User: The target is a PadR family transcriptional regulator from Paraburkholderia.

Target sequence: MHAIVHALSLTGPVKADKSLSSHIDLTILAALDKQPMHGYALIAHLREVSDGLFDFPEGTIYPVLHALEQKGFVESDWEIGESGRKRRSYSITAAGKTELAGKAARWAQFSKAIDRFLRAAKVPKKA

Starting minibinder: MELPDFKTIKEFDEYVKDIKDKEEYKDKMYKAYYSGNLSDDDFIEKGFDPNNSEDVMKAIDYFADEYEEALKNQ

Advisor: All structures and outcomes here are computed predictions, not experimental measurements.

User: What do the binder replacements D13N and D27E do in the first step?

Advisor: Together they underperform in silico, so the starting design remains the running best. Binder Asp13 has no stable target contact, while Asp27 rests against target Pro57 and hydrogen-bonds to the Gly59 backbone. The variant cannot be placed reliably, leaving the cause unclear.

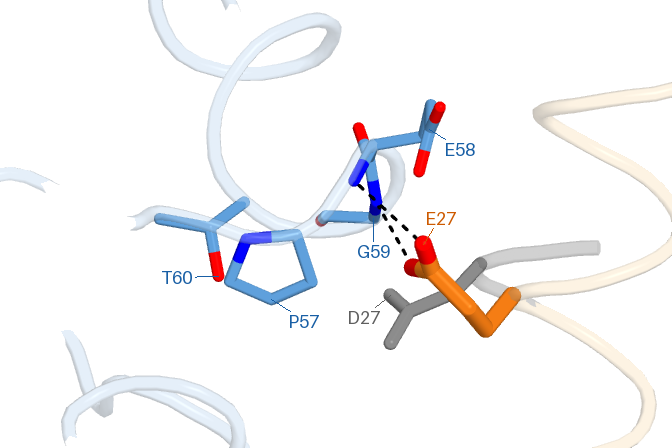
D27E appears with the old side chain gray, the new one orange, and target Pro57 to Thr60 blue. The close-ups each come from a single predicted structure, whose polar contacts are dashed; only those that persist from model to model count as bonds in the text.

User: What about K31R?

Advisor: K31R comes out far ahead in the prediction and is carried forward. In binder helix 2, Lys31 touches target Glu58, whereas Arg31 also reaches target Tyr40. Its broad guanidinium group may suit both an aromatic and an acidic neighbour. Binder Asp27 loses contact with target Pro57.

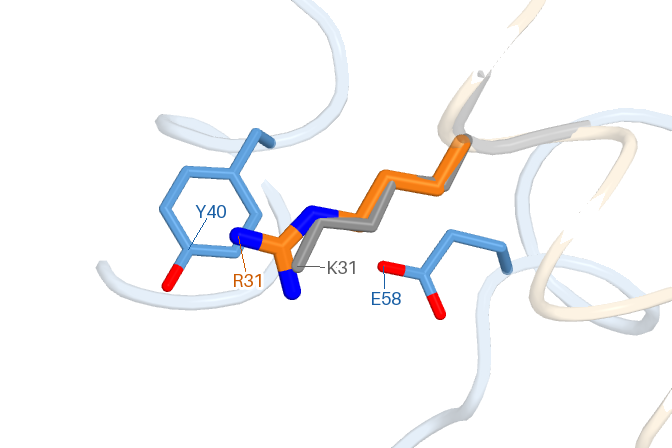
K31R is shown with target Tyr40 and Glu58.

User: And D27S with M57N?

Advisor: The predicted effect is strongly negative. Binder Ser27 keeps the hydrogen bond to target Gly59. In binder helix 4, Met57 lies against target Pro63 and His66; Asn57 hydrogen-bonds to the histidine but leaves the proline. Losing that nonpolar contact may matter, though neither replacement is isolated.

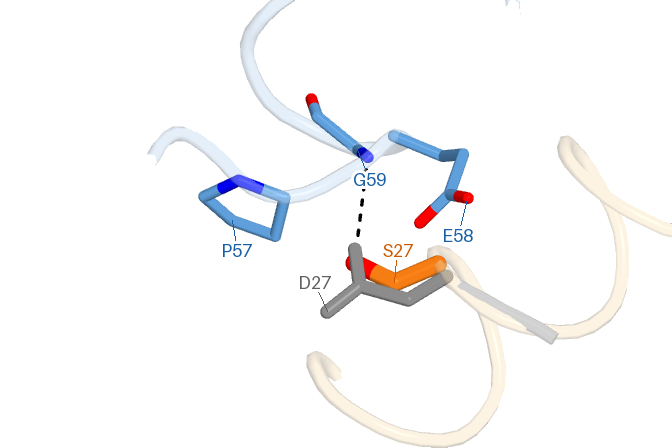
D27S is shown with target Pro57, Glu58 and Gly59.

User: How does S35E fare?

Advisor: S35E outperforms in silico and joins the running best. Binder Ser35, in helix 2, only grazes target Arg85, Lys86 and Arg87. Glu35 forms a salt bridge with Arg87, leans on target Tyr40 and hydrogen-bonds to its backbone, so the extra reach probably helps.

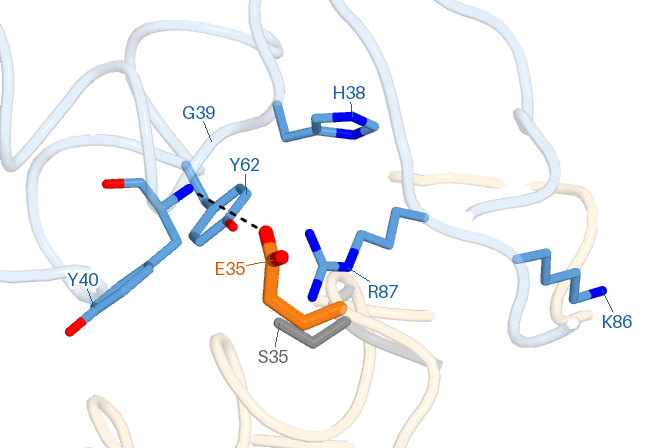
S35E appears among target residues including Tyr40 and Arg87.

User: What happens with R31V?

Advisor: R31V is expected to hurt greatly. Binder Val31 still touches target Tyr40 and Glu58, but binder Tyr30 loses its contact with Glu58. A short, neutral side chain presumably complements this acidic spot less well than arginine.

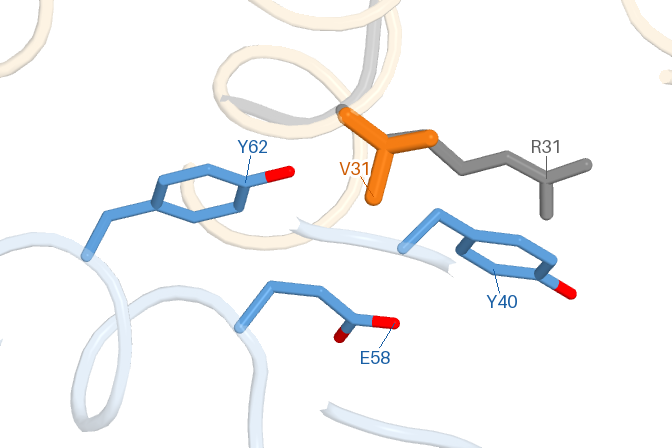
R31V is drawn beside target Tyr40, Glu58 and Tyr62.

User: And Y30K together with E35R?

Advisor: The pair falls far behind in the prediction, with no dependable placement on the target. It removes binder Tyr30's ring from target Glu58, Gly59, Tyr62 and Pro63, and reverses the charge facing target Arg87. Either could be responsible.

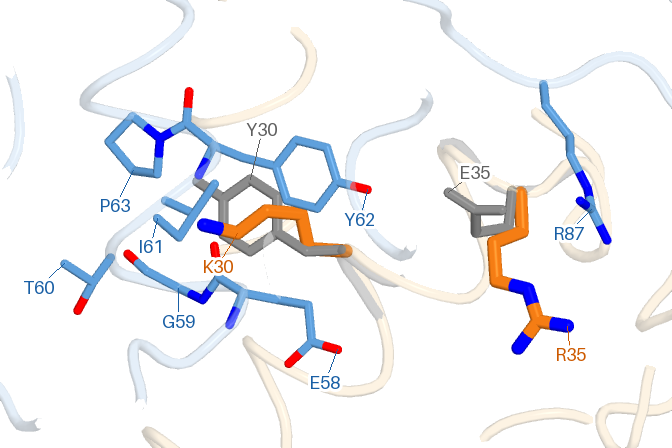
Y30K and E35R are laid onto the earlier design's pose, beside target Glu58 to Pro63 and Arg87.

User: What does S53D do?

Advisor: S53D has a positive predicted effect and is kept. Binder Ser53, in helix 4, hydrogen-bonds to target His66. Asp53 instead rests against that histidine and forms a salt bridge with target Arg88, which seems to outweigh the nearby negative charge of target Glu69.

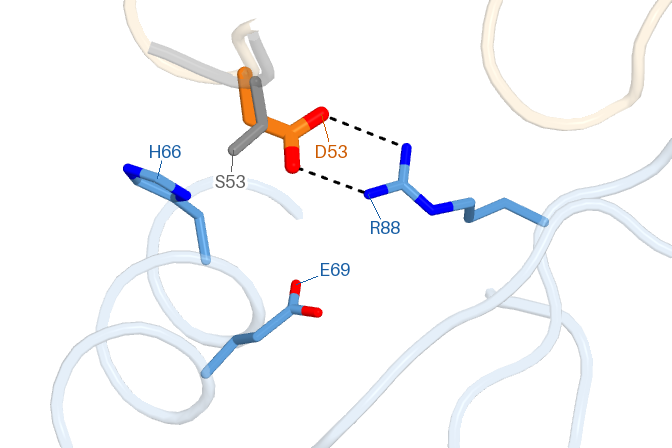
S53D is shown with target His66, Glu69 and Arg88.

User: How about E54D with M57F?

Advisor: This step comes out ahead in the prediction, and both replacements stay. Binder Asp54 keeps Glu54's contact with target His66 and adds a hydrogen bond. Binder Phe57 covers target Pro63 and His66 as methionine does, perhaps more snugly with its rigid ring. Binder Asp27 also gains contact with target Glu58. The credit cannot be divided.

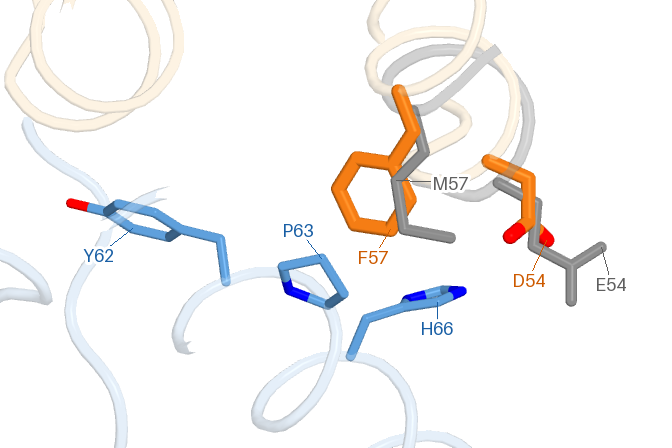
E54D and M57F appear with target Tyr62, Pro63 and His66.

User: What follows from E35V?

Advisor: E35V underperforms badly in silico. In the running best, binder Glu35 now lies against target His38 and Tyr40, hydrogen-bonding to the latter's backbone. Valine merely brushes target Arg85 to Arg87 and is probably too short. New links from binder Arg31 to target Glu58 and binder Gly36 to target Lys86 do not compensate.

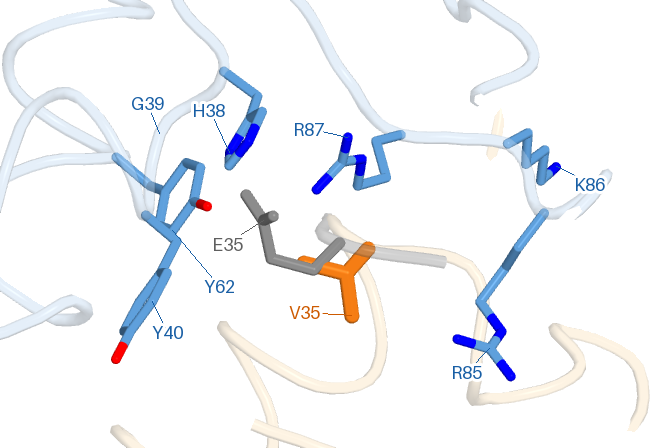
E35V is drawn with target residues including His38, Tyr40 and Arg85 to Arg87.

User: And D27S combined with E35R?

Advisor: They are expected to hurt substantially. Binder Ser27 retains the bond to target Gly59 but leaves Glu58. Binder Arg35 touches target Tyr40, yet loses the backbone bond and His38 contact and brings positive charge near target Arg87. Binder Arg31 lets go of Tyr40 while gaining a salt bridge to Glu58. Repulsion plausibly contributes, though the pairing obscures the cause.

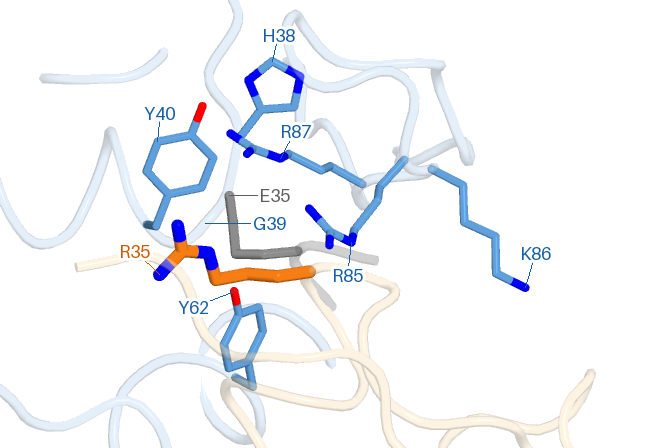
E35R appears near target His38, Tyr40 and Arg87.

User: What about S39Y and D54S?

Advisor: The prediction is essentially level, so neither is adopted. Binder loop position 39 has no lasting target contact with either side chain. Binder Ser54 loses some packing but still hydrogen-bonds to target His66, which may be enough.

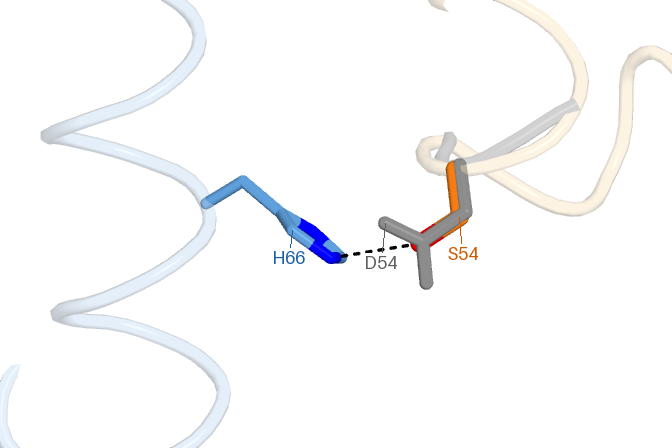
D54S is shown with target His66.

User: What does D27E do alone?

Advisor: D27E comes out behind in the prediction. Binder Glu27 touches target Pro57 and Glu58, still near the latter's negative charge, but lacks Asp27's hydrogen bond to the Gly59 backbone. The extra methylene probably misplaces the carboxylate. A new contact between binder Phe57 and target Tyr62 does not offset this.

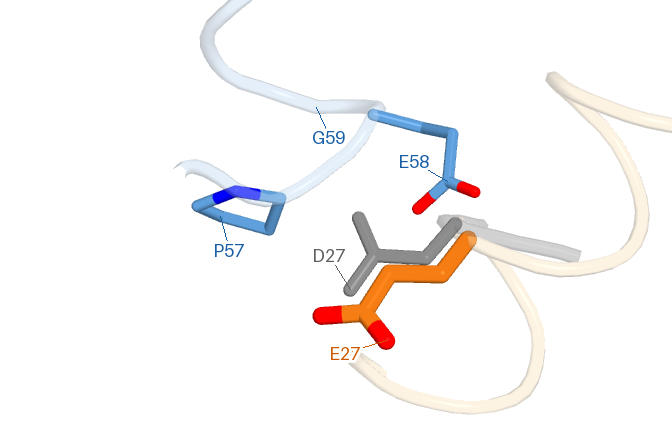
D27E is drawn beside target Pro57, Glu58 and Gly59.

User: And M1A?

Advisor: M1A leaves the prediction about unchanged and is not kept. The binder's first residue only skims target Tyr40 either way, so it likely contributes little.

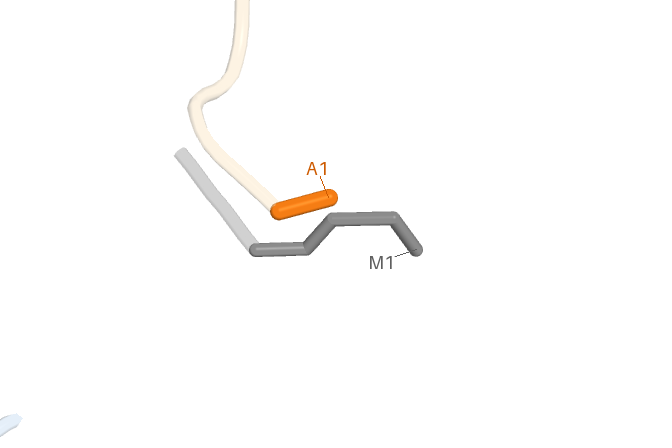
M1A is shown with no target residue close enough to draw.

User: How does Y34L fare?

Advisor: Y34L has a large negative predicted effect, and the variant has no trustworthy pose. Binder Tyr34, in helix 2, nestles among target Tyr62, Trp78 and Arg88, with a backbone-to-backbone hydrogen bond to Arg88. Leucine is hydrophobic too, but probably cannot replace a flat ring among these aromatic and cationic groups.

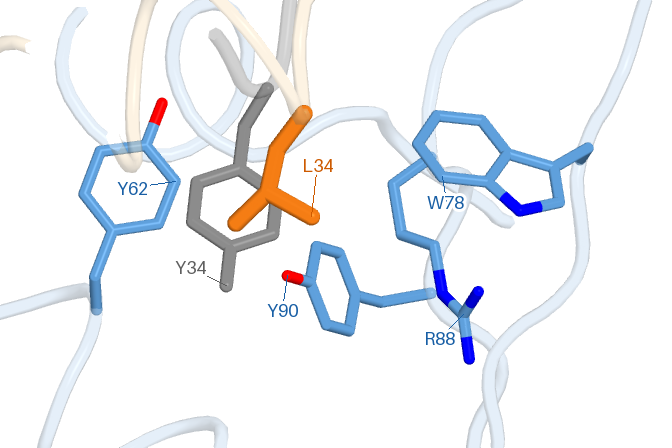
Y34L appears with target Tyr62, Trp78, Arg88 and Tyr90.

User: What about E35M?

Advisor: E35M roughly ties in silico, so Glu35 stays. Binder Met35 lies against target His38, Tyr40 and Arg87 without the backbone hydrogen bond. Binder Arg31 also loses its bond to Tyr40, and binder Asp27 its contact with target Glu58. The tie suggests that reach matters more here than negative charge.

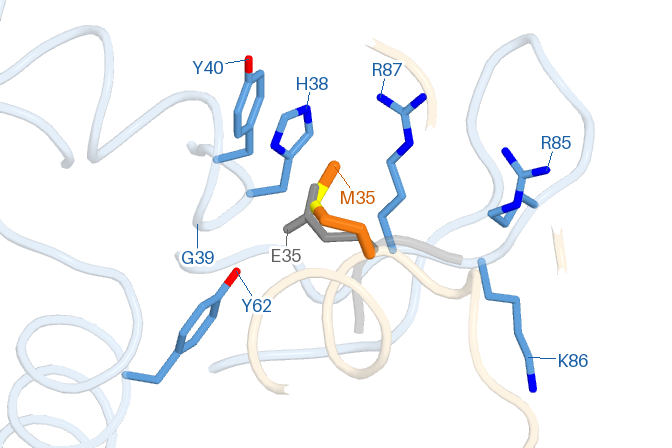
E35M is shown near target His38, Tyr40 and Arg87.

User: And Y33D with N37R?

Advisor: These underperform by a wide margin in silico, yielding no reliable complex. Binder Tyr33 rests on target Trp78, while binder loop residue Asn37 grazes target Arg85. Lost aromatic packing or repulsion between arginines could each explain the result.

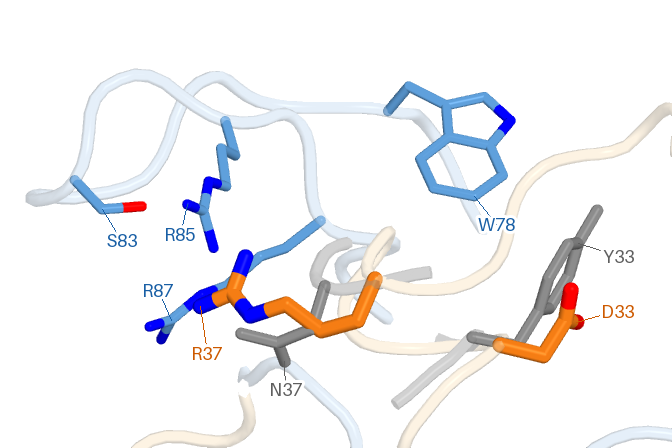
Y33D and N37R are drawn with target Trp78, Ser83, Arg85 and Arg87.

User: What happens with R31N and D53S?

Advisor: This step lands far behind in the prediction. Binder Asn31 touches target Glu58 but loses Tyr40, and binder Ser53 touches target His66 but loses the Arg88 salt bridge. Binder Tyr34 also leaves target Trp78. Both replacements remove side chains favored earlier, so both may contribute.

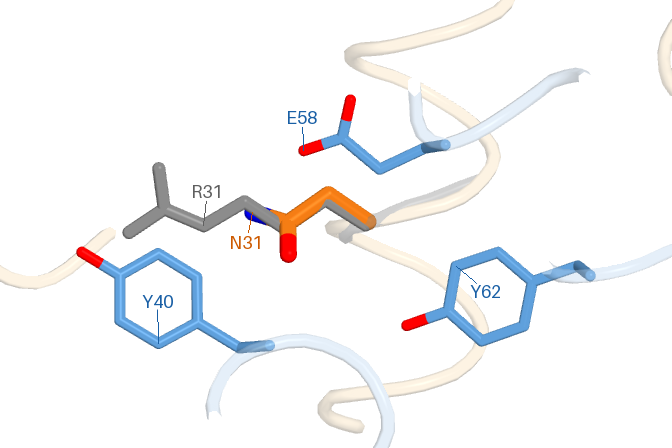
R31N appears beside target Tyr40, Glu58 and Tyr62.

User: And F57L?

Advisor: F57L is expected to hurt. Binder Leu57 keeps contact with target Pro63 but not His66. Binder Asp54 loses that histidine too, although binder Tyr34 now touches it. The larger ring seems better able to span both target residues.

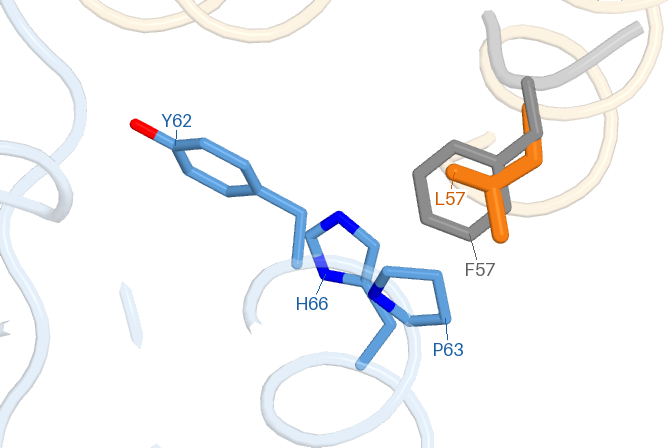
F57L is shown with target Tyr62, Pro63 and His66.

User: Which design is best overall?

Advisor: The design carrying K31R, S35E, S53D, E54D and M57F, which far outperforms the start in silico and has a confidently predicted interface.

Its sequence: MELPDFKTIKEFDEYVKDIKDKEEYKDKMYRAYYEGNLSDDDFIEKGFDPNNDDDVFKAIDYFADEYEEALKNQ

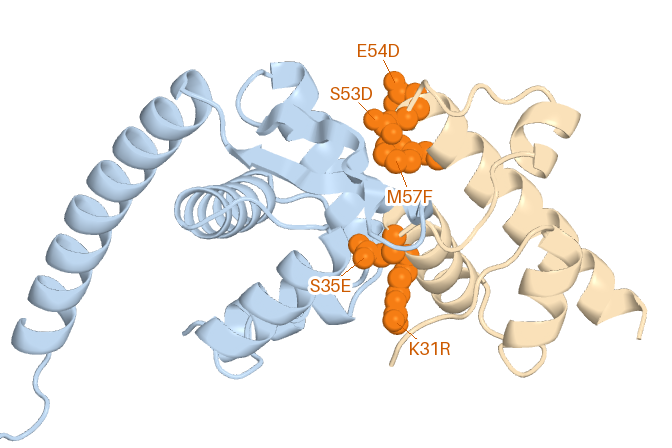
The whole complex shows the target pale blue, the binder pale orange, and side chains differing from the start as orange spheres.

User: What does this target want from a binder?

Advisor: The predictions favor an aromatic face on binder helix 2: Tyr34 against target Tyr62, Trp78 and Arg88, flanked by binder Tyr30 and Tyr33, whose support comes only from paired replacements. On that helix, they also favor a short hydrogen-bond acceptor at 27 for the target's Gly59 backbone, arginine at 31 for target Tyr40 and Glu58, and a long glutamate or methionine at 35 for target His38 and Tyr40.

On binder helix 4, they favor aspartate at 53 facing target Arg88, phenylalanine at 57 across target Pro63 and His66, and possibly a small residue at 54 that hydrogen-bonds to that histidine.

In the binder, they argue against glutamate at 27, short side chains at 31 or 35, and leucine at 34 or 57. Less certainly, they also disfavor arginine at 35 and charged residues at 30 or 33.